# A nanobody interface with ribonuclease VapC

The target is the bacterial ribonuclease VapC.

Target sequence: MASAANGLLVIDTDVLIDYLRDQPLAVAFLEGCDQPLAASVVSIAELYVGVREGVERQRLDAFVSAFEVLPLEKEAAMKAGLLRRQYGRSHGTGLADALIAASVQAGGATLATLNRRHFPMLANVLVPYAKGG

Starting nanobody, numbered sequentially along the chain: EVQLQASGGGLVQAGGSLRLSCAASGSISRIQSMAWYRQSPGKERELVAKSFLIRKKYADSVKGRFTISNDAAKNTVDLQMNSLKPEDTAVYYCNARVGSRYGGRYTTEDVWGQGTQVTVSS

The two are predicted to dock like this:
Amino acid sequence: MASAANGLLVIDTDVLIDYLRDQPLAVAFLEGCDQPLAASVVSIAELYVGVREGVERQRLDAFVSAFEVLPLEKEAAMKAGLLRRQYGRSHGTGLADALIAASVQAGGATLATLNRRHFPMLANVLVPYAKGG
Amino acid sequence: EVQLQASGGGLVQAGGSLRLSCAASGSISRIQSMAWYRQSPGKERELVAKSFLIRKKYADSVKGRFTISNDAAKNTVDLQMNSLKPEDTAVYYCNARVGSRYGGRYTTEDVWGQGTQVTVSS
């Protein structure tokens, strides 16, 4: 019941960043997962935008290597543009969100994110924790 | 099919060192975690060390003496055991949580290796 049709759990950029910064809730969430873990190529790109060379880069490379990588095909990219157009103003859906959403839809996966509002187009969204006060 | 092969056990005097190795073989898409457990006669299997993503955990009884390390290119995880004590005597088992793909469906499974005996004489 809890798993997506193909069993894959795609981890959004915000959760990945939290884990890399040792946020306790993100660590507990990912370490407690029974599902195969994946990340979108969009999220991977976002992580590398800010990485500093050296130890930080080595740590990021190791982290990324542990995930199944969700590809971004032409059809998903076209859909993403339309999703961004449809939900950008109403739900705050950015282009990166839309690209991730389209890839998740194409793969029949579940998305784990802290920003459910940005993903109205997805039926299977897991909000794994709340960062309270 | 995924299989784990543990090796490196043996007999050593107290204070000595051993290095255990666990190699994964078969069809593997992703290893999410690898771990070493041990079991003494009459006792339950206990966690010794675990590598999950980029984080490592150790049982209190081995902290500072044992080190877990990964080699993703070889699909191996090693356990370096230093300052060995007689109470470390046990059969050591490696375990992996492995992602796999069957007919377009992604799953995970826990896979166990056969044990390797470590005996520490006083």

All structures and outcomes here come from computation, so each verdict reflects a predicted interface and not a measured affinity.

## CDR1 and the strand at target E68

The first variant, R30S/I31V, is predicted to bind more tightly than the starting design. Binder R30 hydrogen-bonds to the backbone of target S65 and F67. The smaller serine still rests against F67 but bonds to target E68, as neighboring binder S29 now does too. V31 grazes the target, where I31 had no lasting contact. Small hydroxyl side chains plausibly suit the E68 carboxylate, although the two edits are not separated. Both are carried forward in the incumbent, the best design so far.

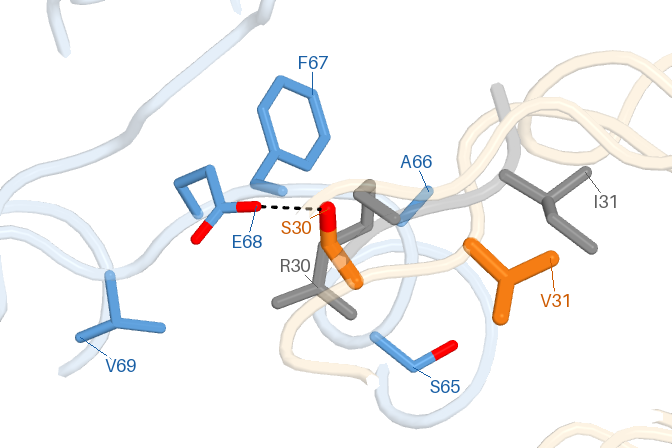
R30S/I31V beside target S65 to V69, with old side chains in gray, new ones in orange and target residues in blue. These views use one predicted model apiece and draw its polar contacts as dashes; only those that persist from model to model count as bonds in the text.

S29K/R105I scores below the incumbent. Lysine might seem a natural partner for target E68, yet it only brushes target F67, and the bonds from binder positions 29 and 30 to E68 both disappear. In CDR3, I105 loses the faint contact of R105 with target A5 and N6.

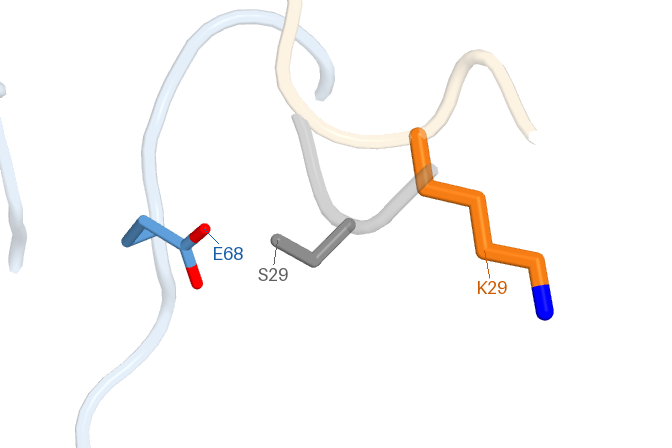
S29K with target E68.

## CDR2 and the helical face

With I54R/R105L, predicted affinity decreases. Binder I54 lies against target Y19, R59, A62 and F63. Arginine keeps Y19 but leaves the other three, reaching target L20 and forming a salt bridge with target D22. The new charge pair apparently does not repay the lost nonpolar packing, though L105 also loses touch with the target.

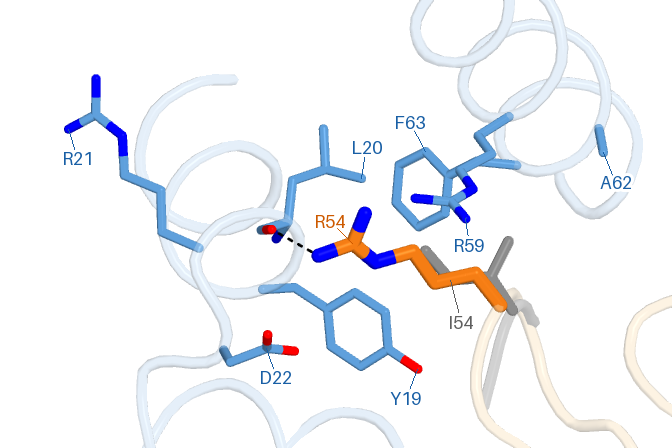
I54R among target Y19 to D22, R59, A62 and F63.

L53G/Y106N is far inferior by the score. In the incumbent, binder L53 occupies a hydrophobic patch made by target Y19, L30, F63 and F67, while binder Y106 covers target L8 and E68. The variant has no reliable modelled placement, so its contacts cannot be read. Removing two large packing side chains at once is a likely cause.

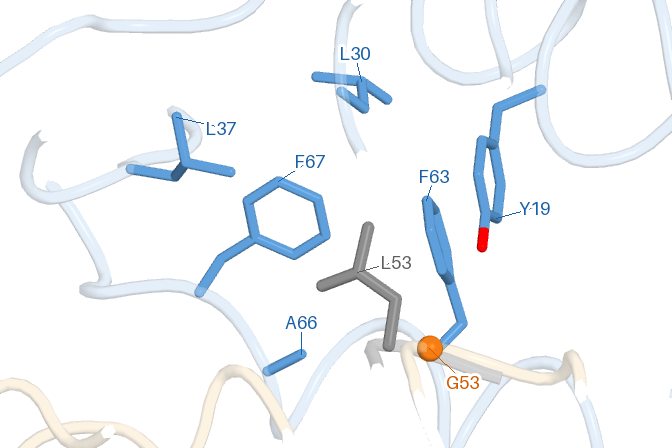
L53G with target Y19, L30, L37, F63, A66 and F67.

## CDR1 and CDR3 around target P36 and E68

V31L/G99F/Y106F is predicted to bind more weakly. Binder F99 gains packing on target Q35 and P36, but F106 lies on P36 instead of target L8 and E68, and L31 makes no stable contact. Binder Q32 adds bonds to the target backbone, while S30, L53 and T108 each lose some packing. The ring at 99 may displace contacts more useful than those it adds.

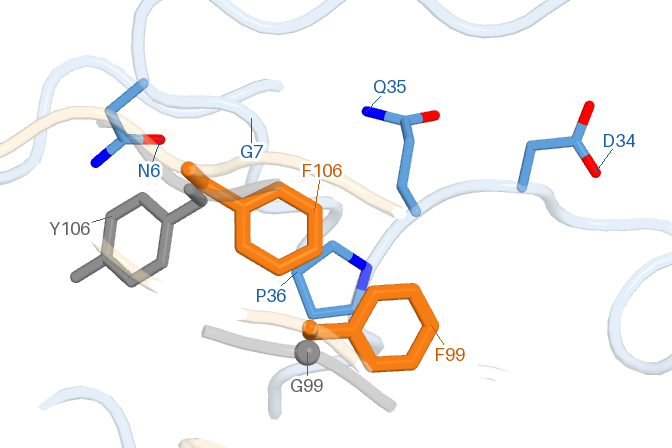
Y106F and G99F near target N6, G7 and D34 to P36, with the old binder laid onto the new pose.

S29L/R97Y/R105D also scores below the incumbent. Leucine can lean on target E68 but cannot hydrogen-bond to it, and binder S30 loses its hold on that residue too. In CDR3, Y97 only skims target D34, where arginine packed, and D105 has no persistent partner. Any of these losses could contribute.

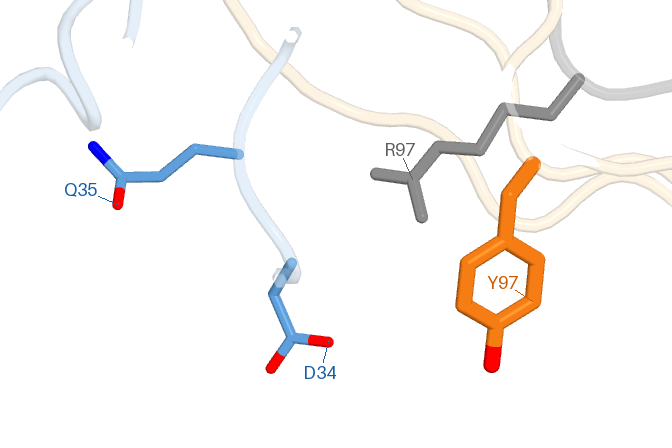
R97Y beside target D34 and Q35.

Predicted affinity falls with Q32E/Y106S. Binder E32 engages target L37 more closely than glutamine did, including a backbone hydrogen bond. Binder S106 bonds to target E68 but gives up tyrosine's packing on L8 and E68, suggesting that added polar contacts do not replace that nonpolar coverage.

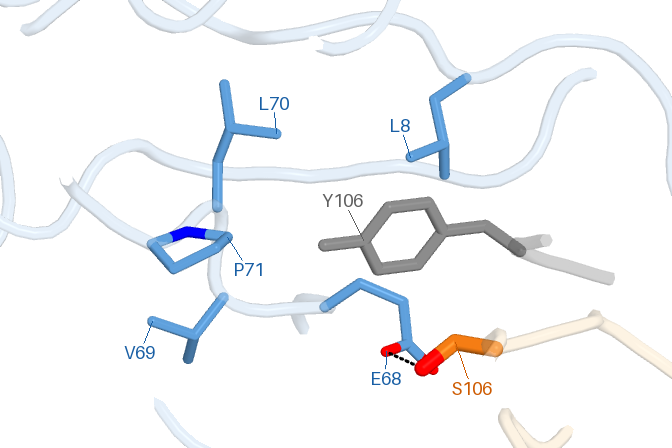
Y106S with target L8 and E68 to P71.

## The acidic rim of the helical face

F52S/R55P scores far below the incumbent. Binder F52 normally rests on target L30 and E31, and binder R55 lies along target Y19 and V27 while forming salt bridges with D22 and E31. The variant cannot be placed with confidence. It removes both the ring and the positive charge, and proline may also distort CDR2.

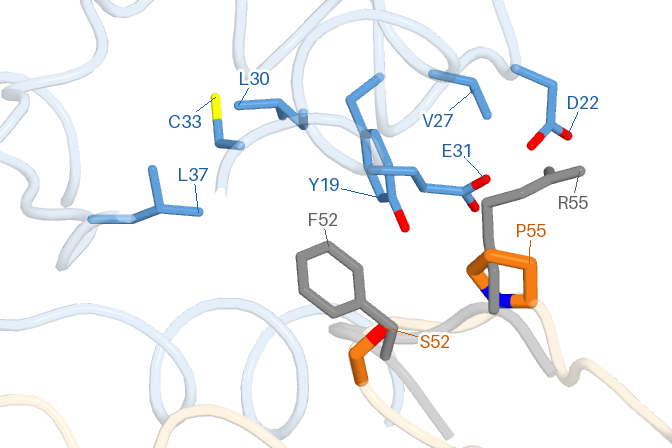
R55P and F52S near target Y19, D22, V27, L30 and E31, with the variant laid onto the earlier design's pose.

## Side-chain size and charge around target E68

S29G/S30D/G99W is inferior by the score. Neither G29 nor D30 keeps a stable contact, so both serine bonds to target E68 are gone. Glycine has no hydroxyl, and aspartate would be expected to repel the glutamate. Binder W99 packs on target P36 and E68, and binder Y106 gains a backbone bond to target N6, but these gains appear insufficient.

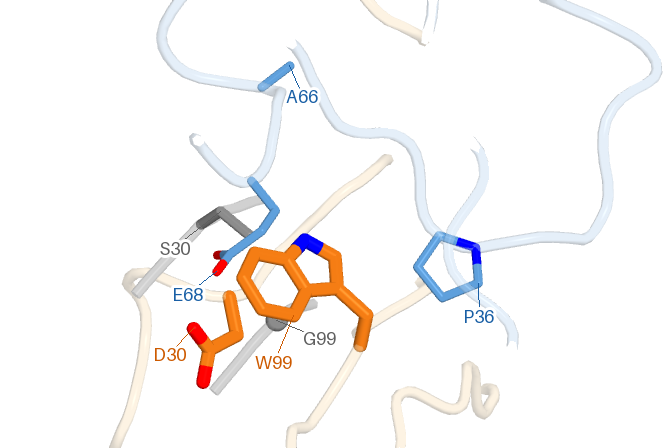
S30D and G99W with target P36, A66 and E68, with the old binder laid onto the new pose.

S30Y/Q32W is predicted to bind much more weakly. Binder W32 spreads over target Q35, P36 and L37, but Y30 scarcely reaches target E68, and the bonds from positions 29 and 30 are again lost. The two rings may keep CDR1 from approaching closely enough.

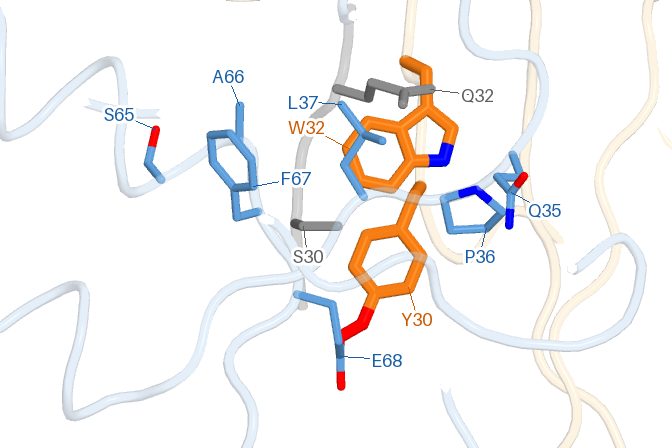
Q32W and S30Y with target Q35 to L37 and S65 to E68.

## The helical face and its neighboring loops

I54V/G99S is superior by the score. Valine retains target R59, A62 and F63, relinquishing only Y19. Binder S99 hydrogen-bonds to target E68, which glycine merely grazed. Binder Y106 gains a backbone bond to target N6 and binder T108 packs on target Q35, although binder S30 loses packing. Either edit could account for the gain, and both enter the incumbent.

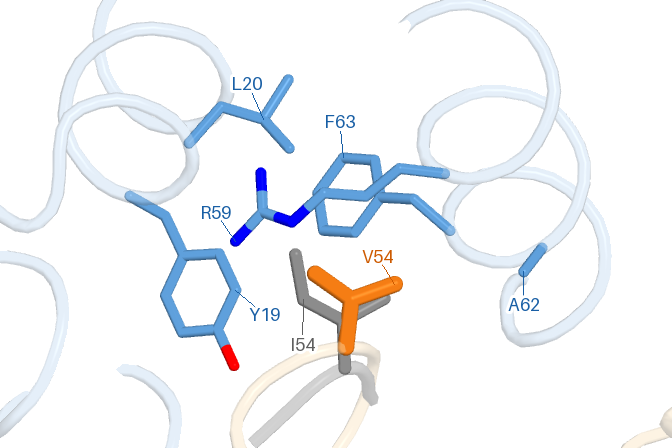
I54V with target Y19, L20, R59, A62 and F63.

V31S/R55T lowers predicted affinity. Binder position 31 touches target A66 lightly as either residue. Binder T55 hydrogen-bonds to target Y19, and binder V54 gains contact there, but arginine's salt bridges to target D22 and E31 vanish along with its packing. A short neutral side chain probably cannot serve this acidic rim.

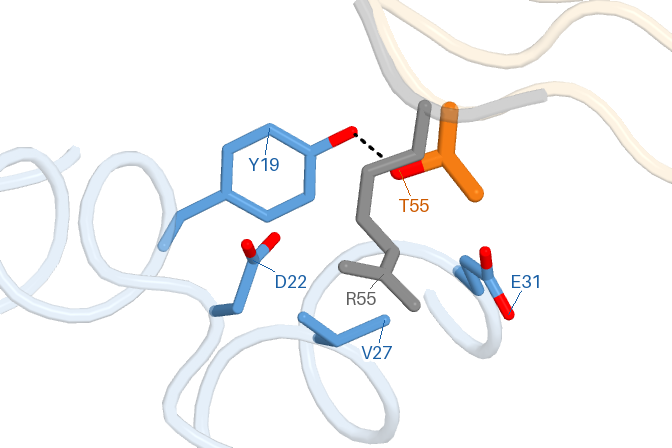
R55T with target Y19, D22, V27 and E31.

F52K/L53T is markedly inferior by the score. Binder K52 bonds to the backbone of target L30, E31 and C33 but no longer packs on L30. Binder T53 keeps target Y19 and F63 while losing L30 and F67, and binder R55 moves close to the like-charged target R59. Hydrogen bonds seem a poor exchange for covering this hydrophobic surface.

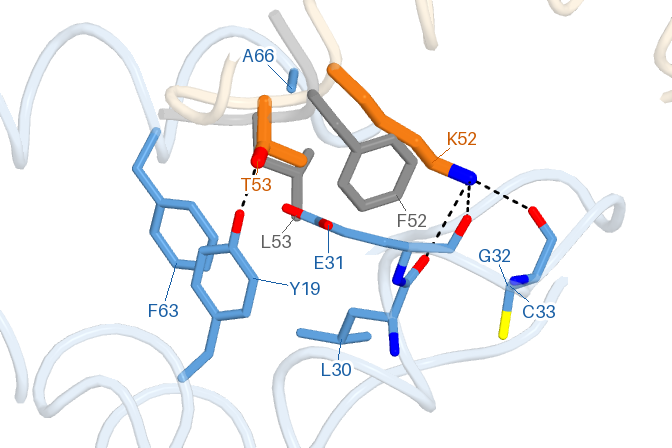
L53T and F52K with target Y19, L30 to C33, F63 and A66.

L53M/S99P/Y106M scores above the incumbent. Binder M53 retains target Y19, F63 and F67 and trades L30 for A66. P99 packs on target E68 instead of bonding to it. M106 keeps the backbone bond to target N6 and the packing on L8, leaving P36 and E68 for G7. Binder S30 also settles against target A66, F67 and E68. Flexible methionines may fit these surfaces well, and proline may steady CDR3, but no edit is isolated. All three are carried forward.

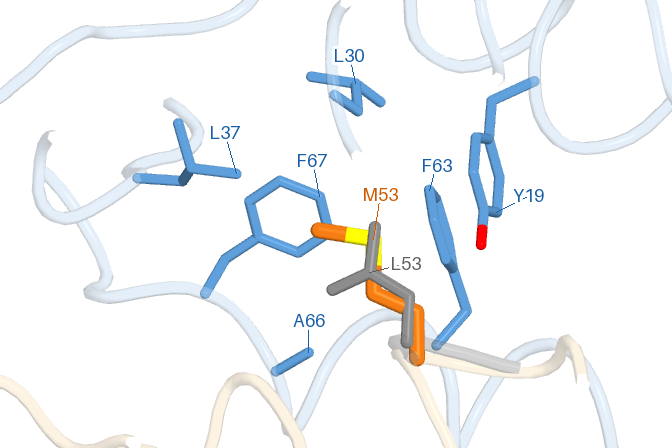
L53M with target Y19, L30, L37, F63, A66 and F67.

## Charged residues across the three loops

Predicted affinity drops sharply with V31D/T107K. In the incumbent, binder V31 makes a backbone-to-backbone bond with target S65, and binder T107 hardly meets target P36. No dependable pose emerges for the variant. These modest contacts do not explain so large a loss, though the new charges might disturb the loops.

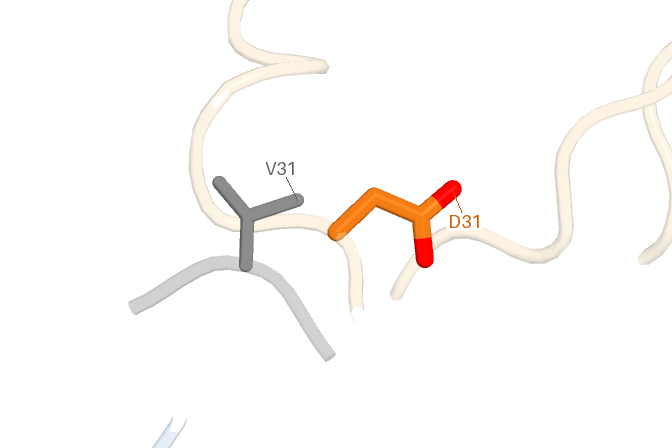
V31D, with no target residue close enough to be drawn.

R55H/R105G/T108S is predicted to bind more weakly. Binder H55 preserves packing on target Y19 and V27 but offers D22 and E31 hydrogen bonds in place of salt bridges. G105 loses arginine's bond to target N6 and packing on G7. S108 only brushes target D34 to P36, where threonine bonded and packed. The cost may be shared among all three sites.

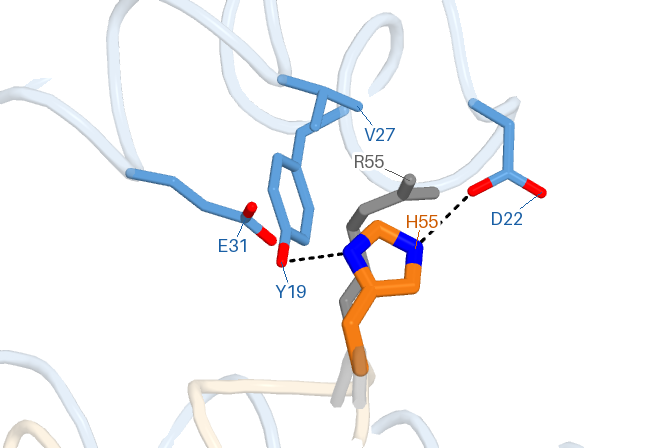
R55H with target Y19, D22, V27 and E31.

S29Y/P99R falls far below the incumbent by the score. Binder R99 lies against target F67 and E68 without forming a salt bridge. Y29 loses serine's bond to E68, and binder S30 loses its backbone bond to E68 and its packing on target A66 and F67. Bulk near this strand again appears to unseat CDR1.

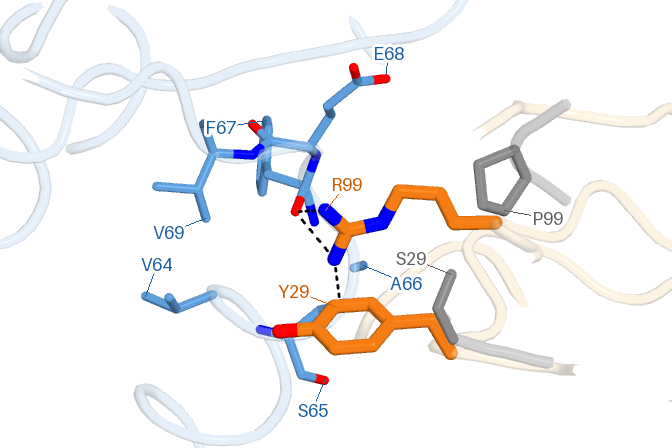
P99R and S29Y beside target V64 to V69, with the old binder laid onto the new pose.

F52R/M53N greatly decreases predicted affinity. Binder F52 and M53 together cover target Y19, L30, E31, F63, A66 and F67, and the variant yields no trustworthy pose. Charged and polar replacements are presumably ill suited to this largely hydrophobic patch.

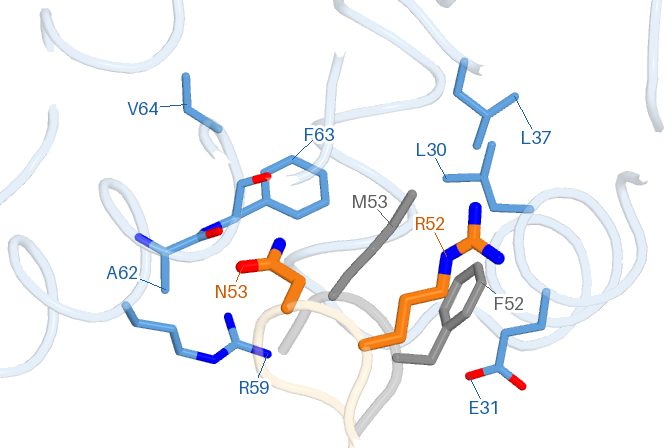
F52R and M53N near target L30, E31, L37, R59 and A62 to V64, with the variant laid onto the earlier design's pose.

## What the target favors

The best design overall carries R30S/I31V/L53M/I54V/G99P/Y106M. It scores far above the start, and its interface is predicted with confidence.

Final sequence: EVQLQASGGGLVQAGGSLRLSCAASGSISSVQSMAWYRQSPGKERELVAKSFMVRKKYADSVKGRFTISNDAAKNTVDLQMNSLKPEDTAVYYCNARVPSRYGGRMTTEDVWGQGTQVTVSS

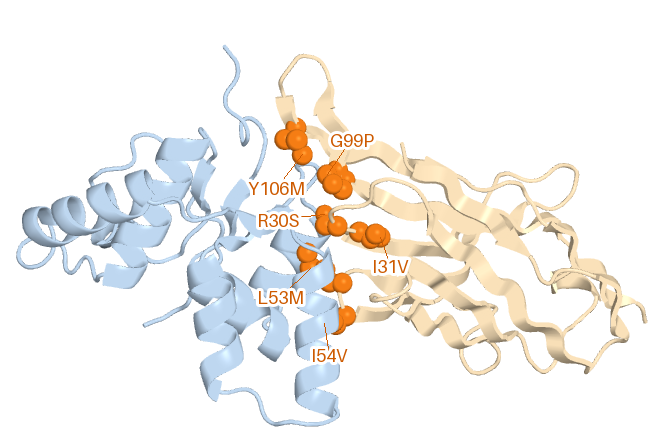
The whole final complex, with the target in pale blue, the binder in pale orange and side chains that differ from the start as orange spheres.

Because every variant combines edits, preferences at single positions remain inferences. On the helical face, the predictions favor a hydrophobic CDR2: phenylalanine at binder 52, methionine or leucine at 53, and valine or isoleucine at 54. Beside them, arginine at 55 pairs with target D22 and E31.

Near target E68, the predictions favor serines at binder 29 and 30, valine at 31, and a compact proline or serine at 99. The rest of CDR3 does best with methionine at 106 against target G7 and L8, arginine at 105 beside target N6, and threonine at 108 along target D34 to P36.

The predictions disfavor polar or very small residues at binder 52 and 53, loss of the charge at 55, aspartate at 30 or 31, and bulky side chains at 29, 30 or 99. New contacts tend not to help when they come at the cost of the CDR2 packing or the serine bonds to target E68.